Side-chain substitutions in a minibinder directed at a SpoIIAA-like protein

The target was a SpoIIAA-like protein from Dielma fastidiosa, or possibly one domain of it, with the sequence: MYLIDLVCFDDLSVKQCRIETEEAKDEFLVHCLFDERAVIGIGDSMFTAFQKLMDQLYSMHYGMNCQGAKQNAMQSAMAYASDKIYLLTLGQQAMKKDLVSMFEPVELTMYCRSDEQLEYAQQWLASL

The starting design was a minibinder of 82 residues: MIVERLLEKLKEKGVPDFNSFYDMMSRFFREQKRRRRAAGLEDDEDAKAEAAAEGRAFLADFFGGEDNADIVETAARFFILV

Structure prediction before any mutation:
């Protein structure tokens, strides 16, 4: 269970949400609980489930103030069941010291969608 | 360029986009973990190294050919970190 801030794009108001994760057989679920609502991302990996959640919240005009919502966030396929992601730096190989929890709170000034994270990871690979 | 070639090869192999490939690799590693659990083996550092080697072998087989070695290495760097 994690606590992170959601920021409304329209008025920059902030509300706290509770993140709960679940592994159910062949799926990962990431629940975001705020007000009297639940928004759920589902995927074949923890980060994919997070990204589905992030994209839904984005369409509702909310940004997630956590490390996994950064454009340079990436989880390796081998770490699929972990809350750990890399924060990628162009021109540099990812190393164990670059790992953070995708749910670690952080203030963000820019929010993105999962396809932008994929594009950034592709740019990162091309830069090595 | 190399990423564009990677995406083209994925489509040729019936994998429509990068997210589908990511999901395929995640399932590959999930299955390895299930086999180890079924055999009663520990999930230690030696098991992780073996899983990484199996992942590289899978990618080499999936893409095939000497002309695609750069694509295999690029995919390995993306999927087999940690």
């Amino acid at each position: 269970m994690y606590l992170i801030d959601l920021v409304c794009f329209d008025d920059l108001s902030v509300k706290q949400c509770r993140i709960e994760t679940e592994e159910a057989k062949d799926e990962f679920l990431v629940h975001c609980l705020f007000d009297e609502r639940a928004v759920i991302g589902i995927g074949d990996s923890m980060f994919t489930a997070f990204q589905k959640l992030m994209d839904q919240l984005y369409s509702m005009h909310y940004g997630m103030n956590c490390q996994g919502a950064k454009q340079n966030a990436m989880q390796s396929a081998m770490a699929y069941a972990s809350d750990k992601i890399y924060l990628l730096t162009l021109g540099q190989q990812a190393m164990k010291k670059d790992l953070v929890s995708m749910f670690e709170p952080v203030e963000l000034t820019m929010y993105c969608r999962s396809d932008e994270q994929l594009e950034y990871a592709q740019q990162w690979l091309a830069s090595l | 360029m190399i990423v564009e070639r990677l995406l083209e090869k994925l489509k040729e192999k019936g994998v429509p986009d990068f997210n589908s490939f990511y999901d395929m690799m995640s399932r590959f590693f999930r299955e390895q973990k299930r086999r180890r659990r079924a055999a009663g083996l520990e999930d230690d550092e030696d098991a992780k190294a073996e899983a990484a080697a199996e992942g590289r072998a899978f990618l080499a087989d999936f893409f095939g050919g000497e002309d695609n070695a750069d694509i295999v290495e690029t995919a390995a760097r993306f999927f087999i970190l940690v």

The site consisted largely of target loops, including the acidic Asp26 and Asp44, the polar Ser45, and the mixed polar and hydrophobic stretch from Met74 to Tyr80. The target also contributed Tyr86 from a strand and a mostly nonpolar helical surface between Leu118 and Ala126.

All structures and outcomes described here are a model's predictions, plausible but unverified by experiment. Each trial altered the running best, initially the starting design, and was compared with it. Substitutions were carried forward only where stated.

Trial 1. Changing Ser26 to Val, in helix 2 of the binder, had a large positive predicted effect. The starting design could not be placed reliably on the target, whereas Val26 sat against target Asp44, Ala77 and Tyr80. A compact, nonpolar side chain probably suited the alanine methyl group and tyrosine ring better than a hydroxyl did. This variant became the running best.

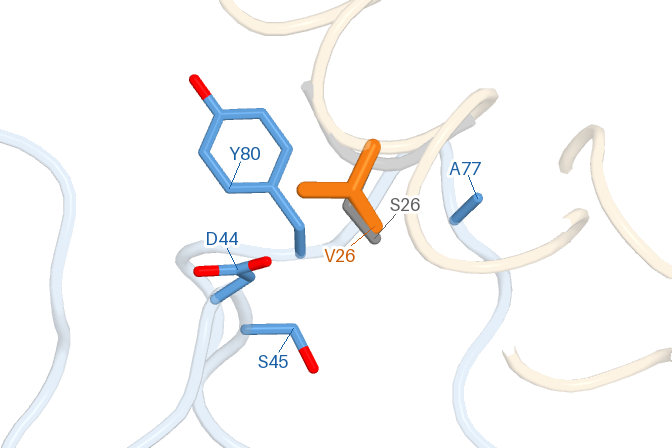
Ser26 to Val near target Asp44, Ser45, Ala77 and Tyr80, with the old side chain in gray, the new one in orange and target residues in blue. Throughout, dashed lines are the polar contacts of just the one model drawn; the discussion ignores those that don't recur across predictions.

Trial 2. With Tyr22 to Met in helix 2, the design ranked lower. The tyrosine had rested on target Ser45 and Ala77 while hydrogen bonding to Ser45 and the Gln75 backbone, and methionine retained only the Ala77 contact. Binder Arg30 also lost its bond to the backbone of target Asp26. The missing polar interactions seemed to outweigh new contacts between helix 4 and target Gln93 and Trp124.

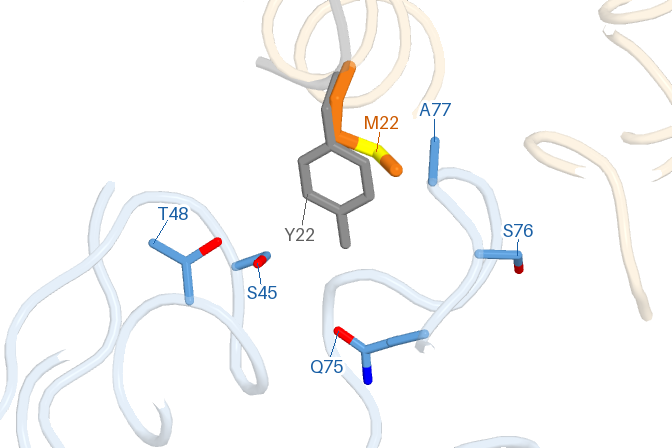
Tyr22 to Met, with target Ser45, Gln75 and Ala77.

Trial 3. Lys48 to Asp in helix 3, combined with Arg77 to Gln in helix 4, left the ranking about the same. Either residue at position 48 only grazed target Met78. Arg77 had brushed target Gln93, Trp124, Leu125 and Leu128, while glutamine settled against Trp124 and Leu128. Neither positive charge had formed a salt bridge to the target, which may explain the tolerance.

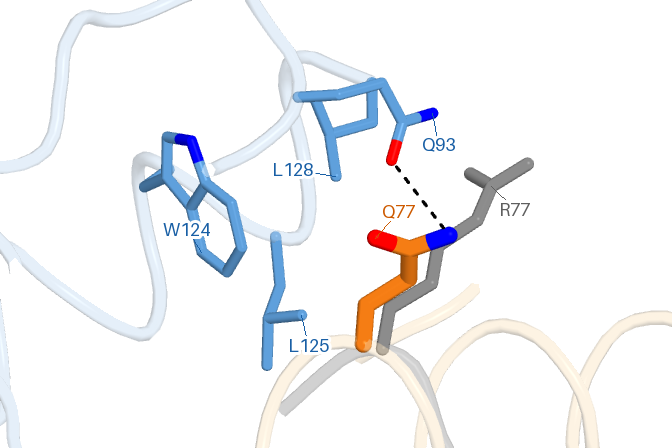
Arg77 to Gln, with target Gln93, Trp124, Leu125 and Leu128.

Trial 4. The predicted effect of Ala49 to Glu, in helix 3, was neutral. Neither side chain engaged the target consistently, so the added carboxylate presumably faced solvent. Elsewhere, binder Arg77 gained contact with target Gln93, and binder Arg34 lost its salt bridge to target Asp26.

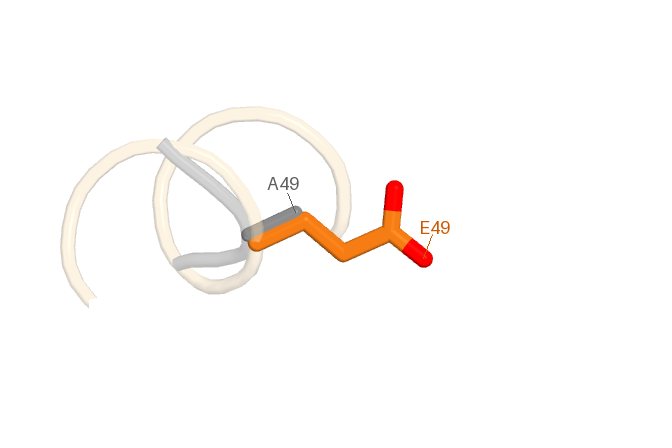
Ala49 to Glu, with no target residue near enough to be drawn.

Trial 5. Asp23 to Ser, in helix 2, scored above the running best. The aspartate had held its negative charge close to target Asp44, whereas serine formed a hydrogen bond with that residue. Exchanging repulsion for attraction was the likely benefit, and binder Tyr22 also gained contact with target Thr48. The substitution was carried forward.

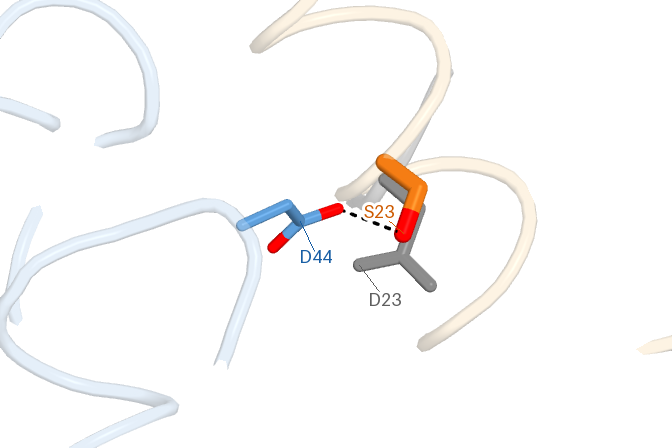
Asp23 to Ser beside target Asp44.

Trial 6. Val82 to Leu, at the binder's C-terminus, scored about level with the running best. The backbone hydrogen bond to target Tyr86 persisted, and the longer side chain reached target Met78. Extra hydrophobic contact at the end of the chain apparently added little.

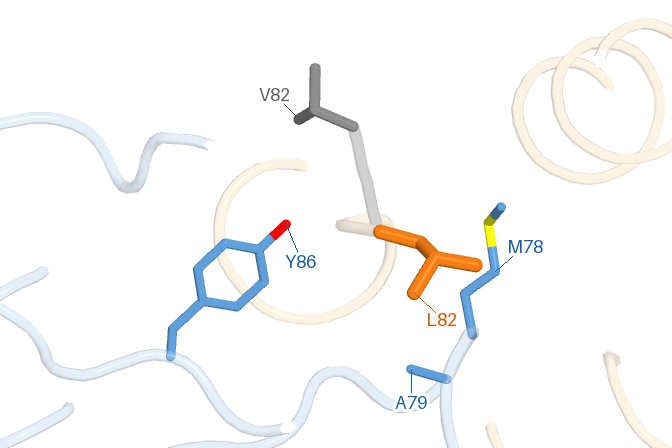
Val82 to Leu near target Met78, Ala79 and Tyr86, with the old binder laid onto the new pose.

Trial 7. The helix 2 substitutions Phe21 to Lys and Lys33 to Arg together ranked far lower, and the binder no longer had a dependable position on the target. Phe21 had made no lasting contact with the target, and Lys33 had only skimmed target Tyr80 and Ala81, so direct contacts did not explain the result. A charge at position 21 may have disturbed the binder's own hydrophobic core, but neither change was tested alone.

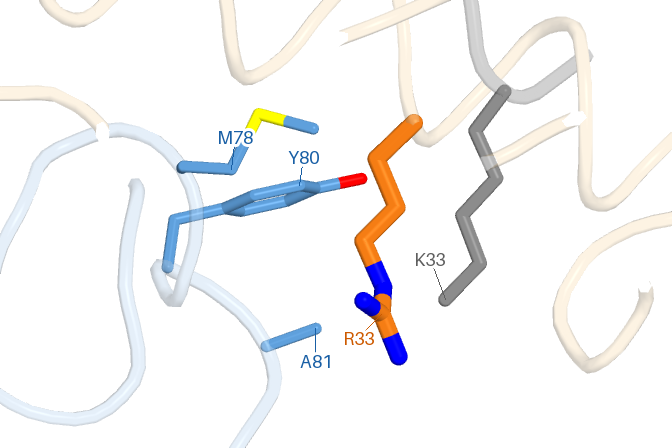
Lys33 to Arg, with target Met78, Tyr80 and Ala81.

Trial 8. Changing Phe29 to Tyr in helix 2 made no appreciable difference to the ranking. Both rings lay against target Ala77, Met78 and Tyr80. The shared aromatic ring appeared to do the work, as the added hydroxyl found no hydrogen-bonding partner on the target.

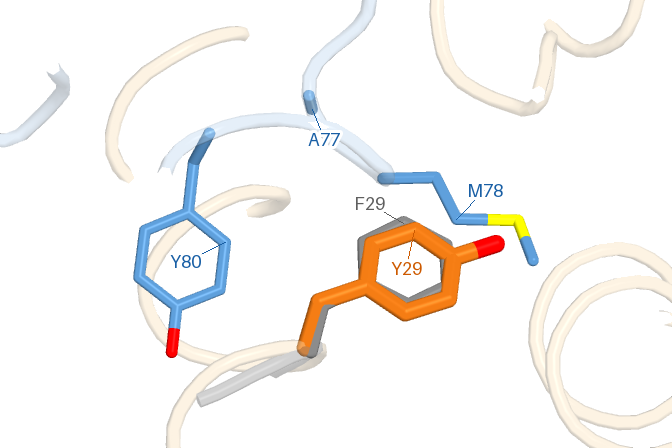
Phe29 to Tyr, with target Ala77, Met78 and Tyr80.

Trial 9. At the same position, Phe29 to Met scored below the running best. Methionine still met target Met78 and Tyr80 but lost Ala77, suggesting that a flexible chain covered this patch less well than a flat ring. Losses elsewhere included the salt bridge from binder Arg30 to target Asp26 and the contact of binder Val3 with target Gln122.

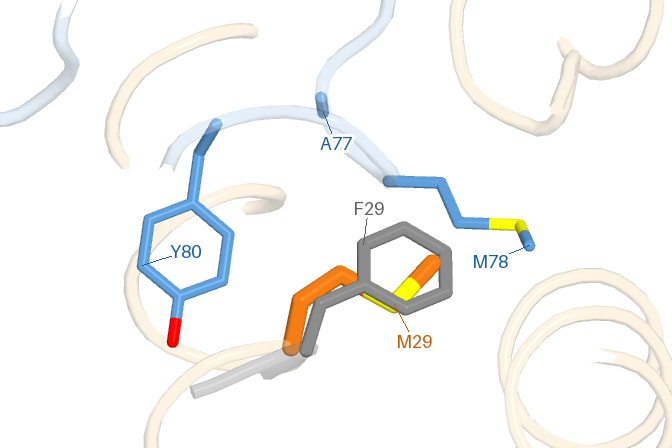
Phe29 to Met, with target Ala77, Met78 and Tyr80.

Trial 10. For Met25 to Phe, in helix 2, the predicted effect was negative. A marginal contact with target Ala77 became a fuller one, which did not itself explain the decline. Binder Glu45 lost a salt bridge to target Lys96, and the rigid ring may have been difficult to accommodate among its neighbours.

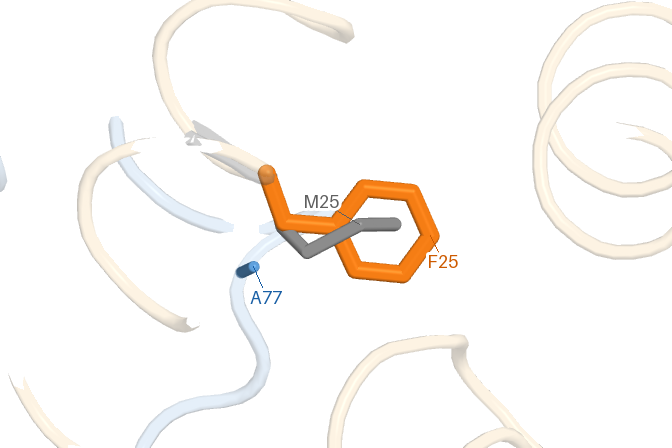
Met25 to Phe beside target Ala77.

Trial 11. The design carrying Arg30 to His in helix 2 ranked lower. Histidine remained against target Asp26 and Tyr80, but lacked arginine's salt bridge to Asp26 and its hydrogen bond to that residue's backbone. Being shorter and mostly uncharged, it was probably a poorer partner for this acidic loop.

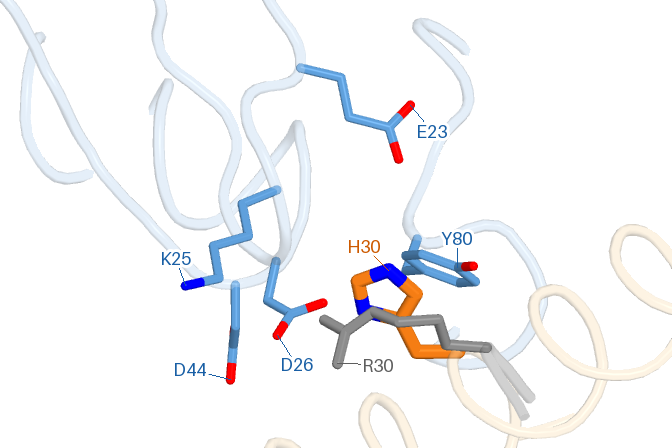
Arg30 to His, with target Asp26, Asp44 and Tyr80.

Trial 12. Phe18 to Ser and Phe29 to Trp, both in helix 2, jointly scored far below the running best. Position 18 exchanged nonpolar contact with target Leu118 for a hydrogen bond to target Gln122. Trp29 kept the partners of Phe29, but binder Phe79 lost its main-chain bond to target Ala77, among other changes. Lost hydrophobic packing at position 18, added bulk at position 29, or both could have been responsible.

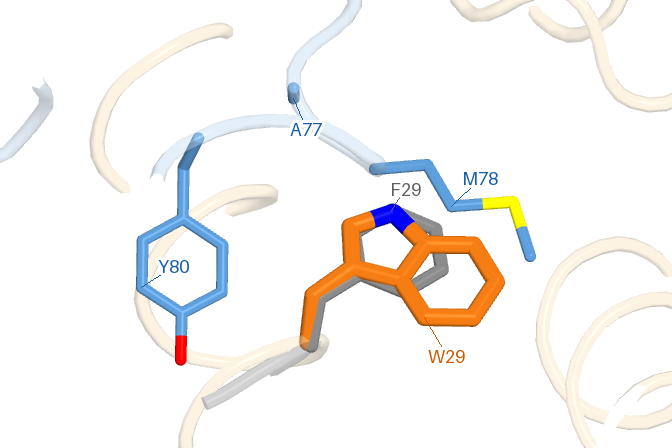
Phe29 to Trp, with target Ala77, Met78 and Tyr80.

Trial 13. Val26 to Trp, in helix 2, had a large negative predicted effect. Valine had fitted against target Ala77 and Tyr80, whereas tryptophan met Asp44 and Tyr80. Binder Tyr22 lost its hydrogen bond and packing with target Ser45, and binder Phe29 parted from target Tyr80. The bulky indole seemed to lever its neighbours off the surface.

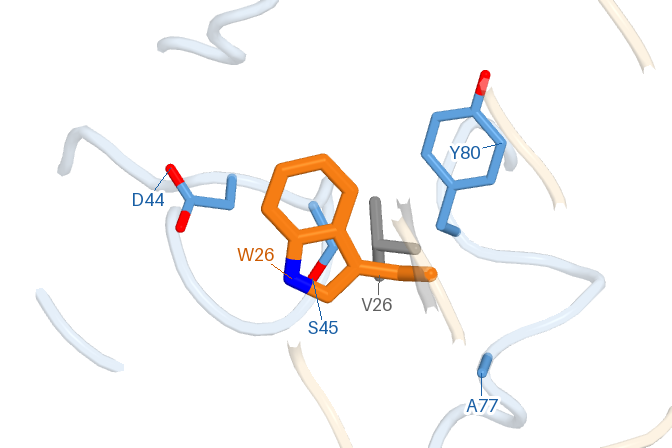
Val26 to Trp, with target Asp44, Ser45, Ala77 and Tyr80.

Trial 14. With Tyr22 to Arg in helix 2, the ranking was essentially unchanged. Arginine gave up the ring's packing against target Ser45, Thr48, Ser76 and Ala77, but formed hydrogen bonds to Ser45 and the Gln75 backbone. Set beside the methionine variant, this suggested that hydrogen bonding at sufficient reach mattered more here than aromatic character.

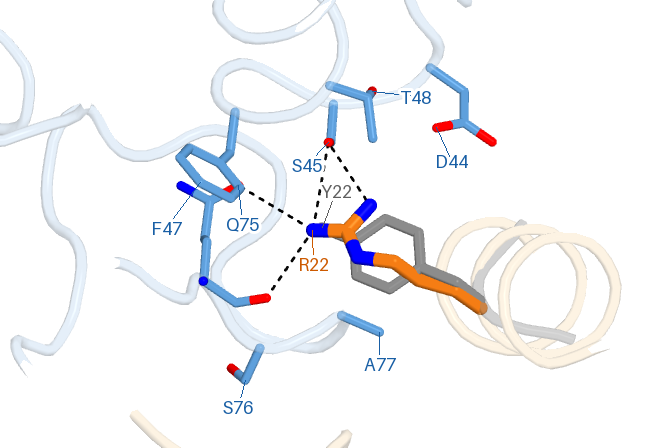
Tyr22 to Arg, with target Ser45, Thr48, Gln75, Ser76 and Ala77.

Trial 15. The helix 2 substitution Val26 to Met ranked far lower. Methionine kept target Tyr80, but left Ala77 for Asp44 and Ser45. Despite some new packing elsewhere, binder Tyr22 lost its bond to target Ser45, and binder Phe18 separated from target Leu118. Together with the serine and tryptophan variants, this implied that position 26 needed to be both nonpolar and small.

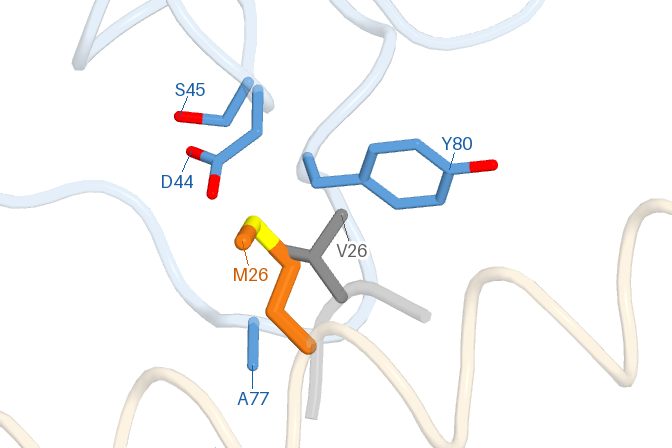
Val26 to Met, with target Asp44, Ser45, Ala77 and Tyr80.

Trial 16. Phe79 to Leu in helix 4, together with Val82 to Pro at the C-terminus, ranked higher. Leucine preserved the packing against target Ala77 and the main-chain bonds to Ala77 and Met78, while proline preserved the backbone bond to target Tyr86. Binder Glu45 lost its salt bridge to target Lys96, so the contacts offered no reason for the gain. Leucine may have fitted more easily, or proline may have stiffened the tail, but their effects were not separated. Both were carried forward.

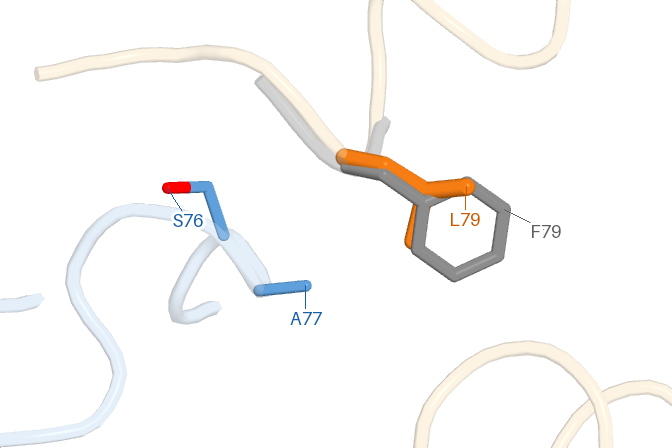
Phe79 to Leu, with target Ser76 and Ala77.

Trial 17. Combining Phe29 to Val in helix 2 with Ala51 to Trp in helix 3 had a negative predicted effect. Valine retained target Met78 and Tyr80 but missed Ala77, and position 51 lost its faint contact with Met78. Binder Arg30 also lost its bond to the backbone of target Asp26. The pattern resembled that of methionine at position 29, although the tryptophan could also have contributed.

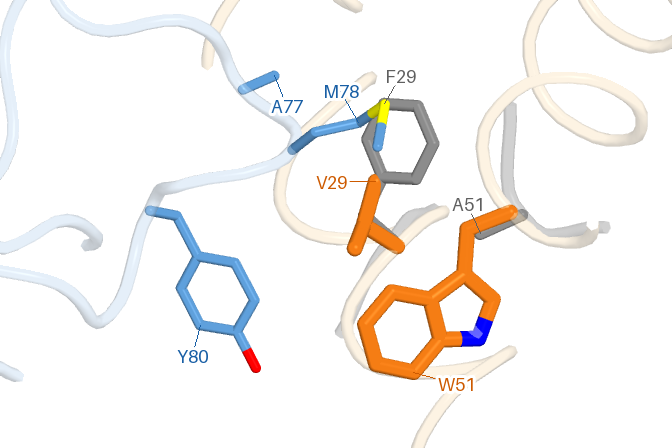
Phe29 to Val and Ala51 to Trp, with target Ala77, Met78 and Tyr80.

Trial 18. Ala52 to Gln, in helix 3, scored on a par with the running best. Both residues leaned on target Met78. The longer side chain evidently had room, but its amide added no hydrogen bond to the target.

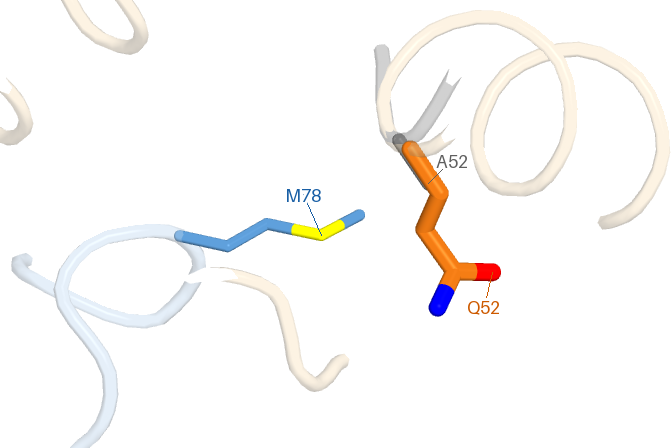
Ala52 to Gln beside target Met78.

Trial 19. For Leu81 to Lys, in the binder's C-terminal loop, the predicted effect was neutral. The backbone bond to target Ser76 and the contact with target Tyr86 both survived. Lysine traded packing against Ser76 for contact with target Ala94 and a hydrogen bond to its backbone, while binder Arg77 lost touch with target Gln93. The aliphatic part of lysine probably stood in for leucine.

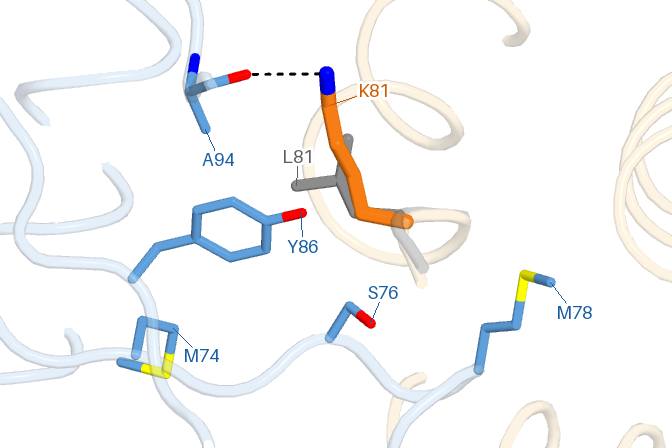
Leu81 to Lys, with target Ser76, Tyr86 and Ala94.

The best design overall came from trial 16 and ranked far higher than the start. It combined Asp23 to Ser, Ser26 to Val, Phe79 to Leu and Val82 to Pro in the sequence: MIVERLLEKLKEKGVPDFNSFYSMMVRFFREQKRRRRAAGLEDDEDAKAEAAAEGRAFLADFFGGEDNADIVETAARFLILP

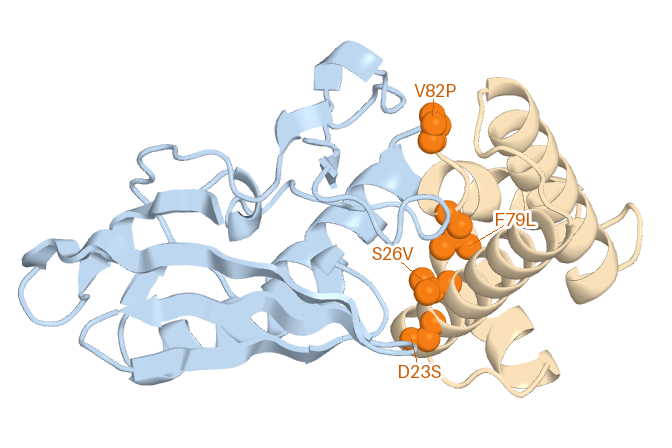
The final complex, with the target in pale blue, the binder in pale orange and the side chains that differ from the start as orange spheres.

Taken together, the predictions favored a binder whose second helix closely matched the target's loops. This meant a small hydrophobic residue such as valine at position 26, and phenylalanine or tyrosine at position 29, over target Ala77 and Tyr80. Around them, the preferred residues were a long hydrogen-bond donor at position 22 for target Ser45, a neutral donor at position 23 for target Asp44, and arginine at position 30 for target Asp26.

The rest of the modelled interface relied on backbone hydrogen bonds from binder positions 79, 81 and 82, where several side chains were tolerated and Leu79 with Pro82 ranked highest. Binder Val3, Phe18, Thr74 and Phe78 covered the helical surface around target Leu125, although none was varied alone. The predictions argued against a negative charge beside target Asp44, long or bulky residues at position 26, phenylalanine at position 25, and loss of the ring at position 29 or the polar interactions at positions 22 and 30. On the less certain evidence of paired substitutions, they also disfavored polar replacements for binder Phe18 and Phe21.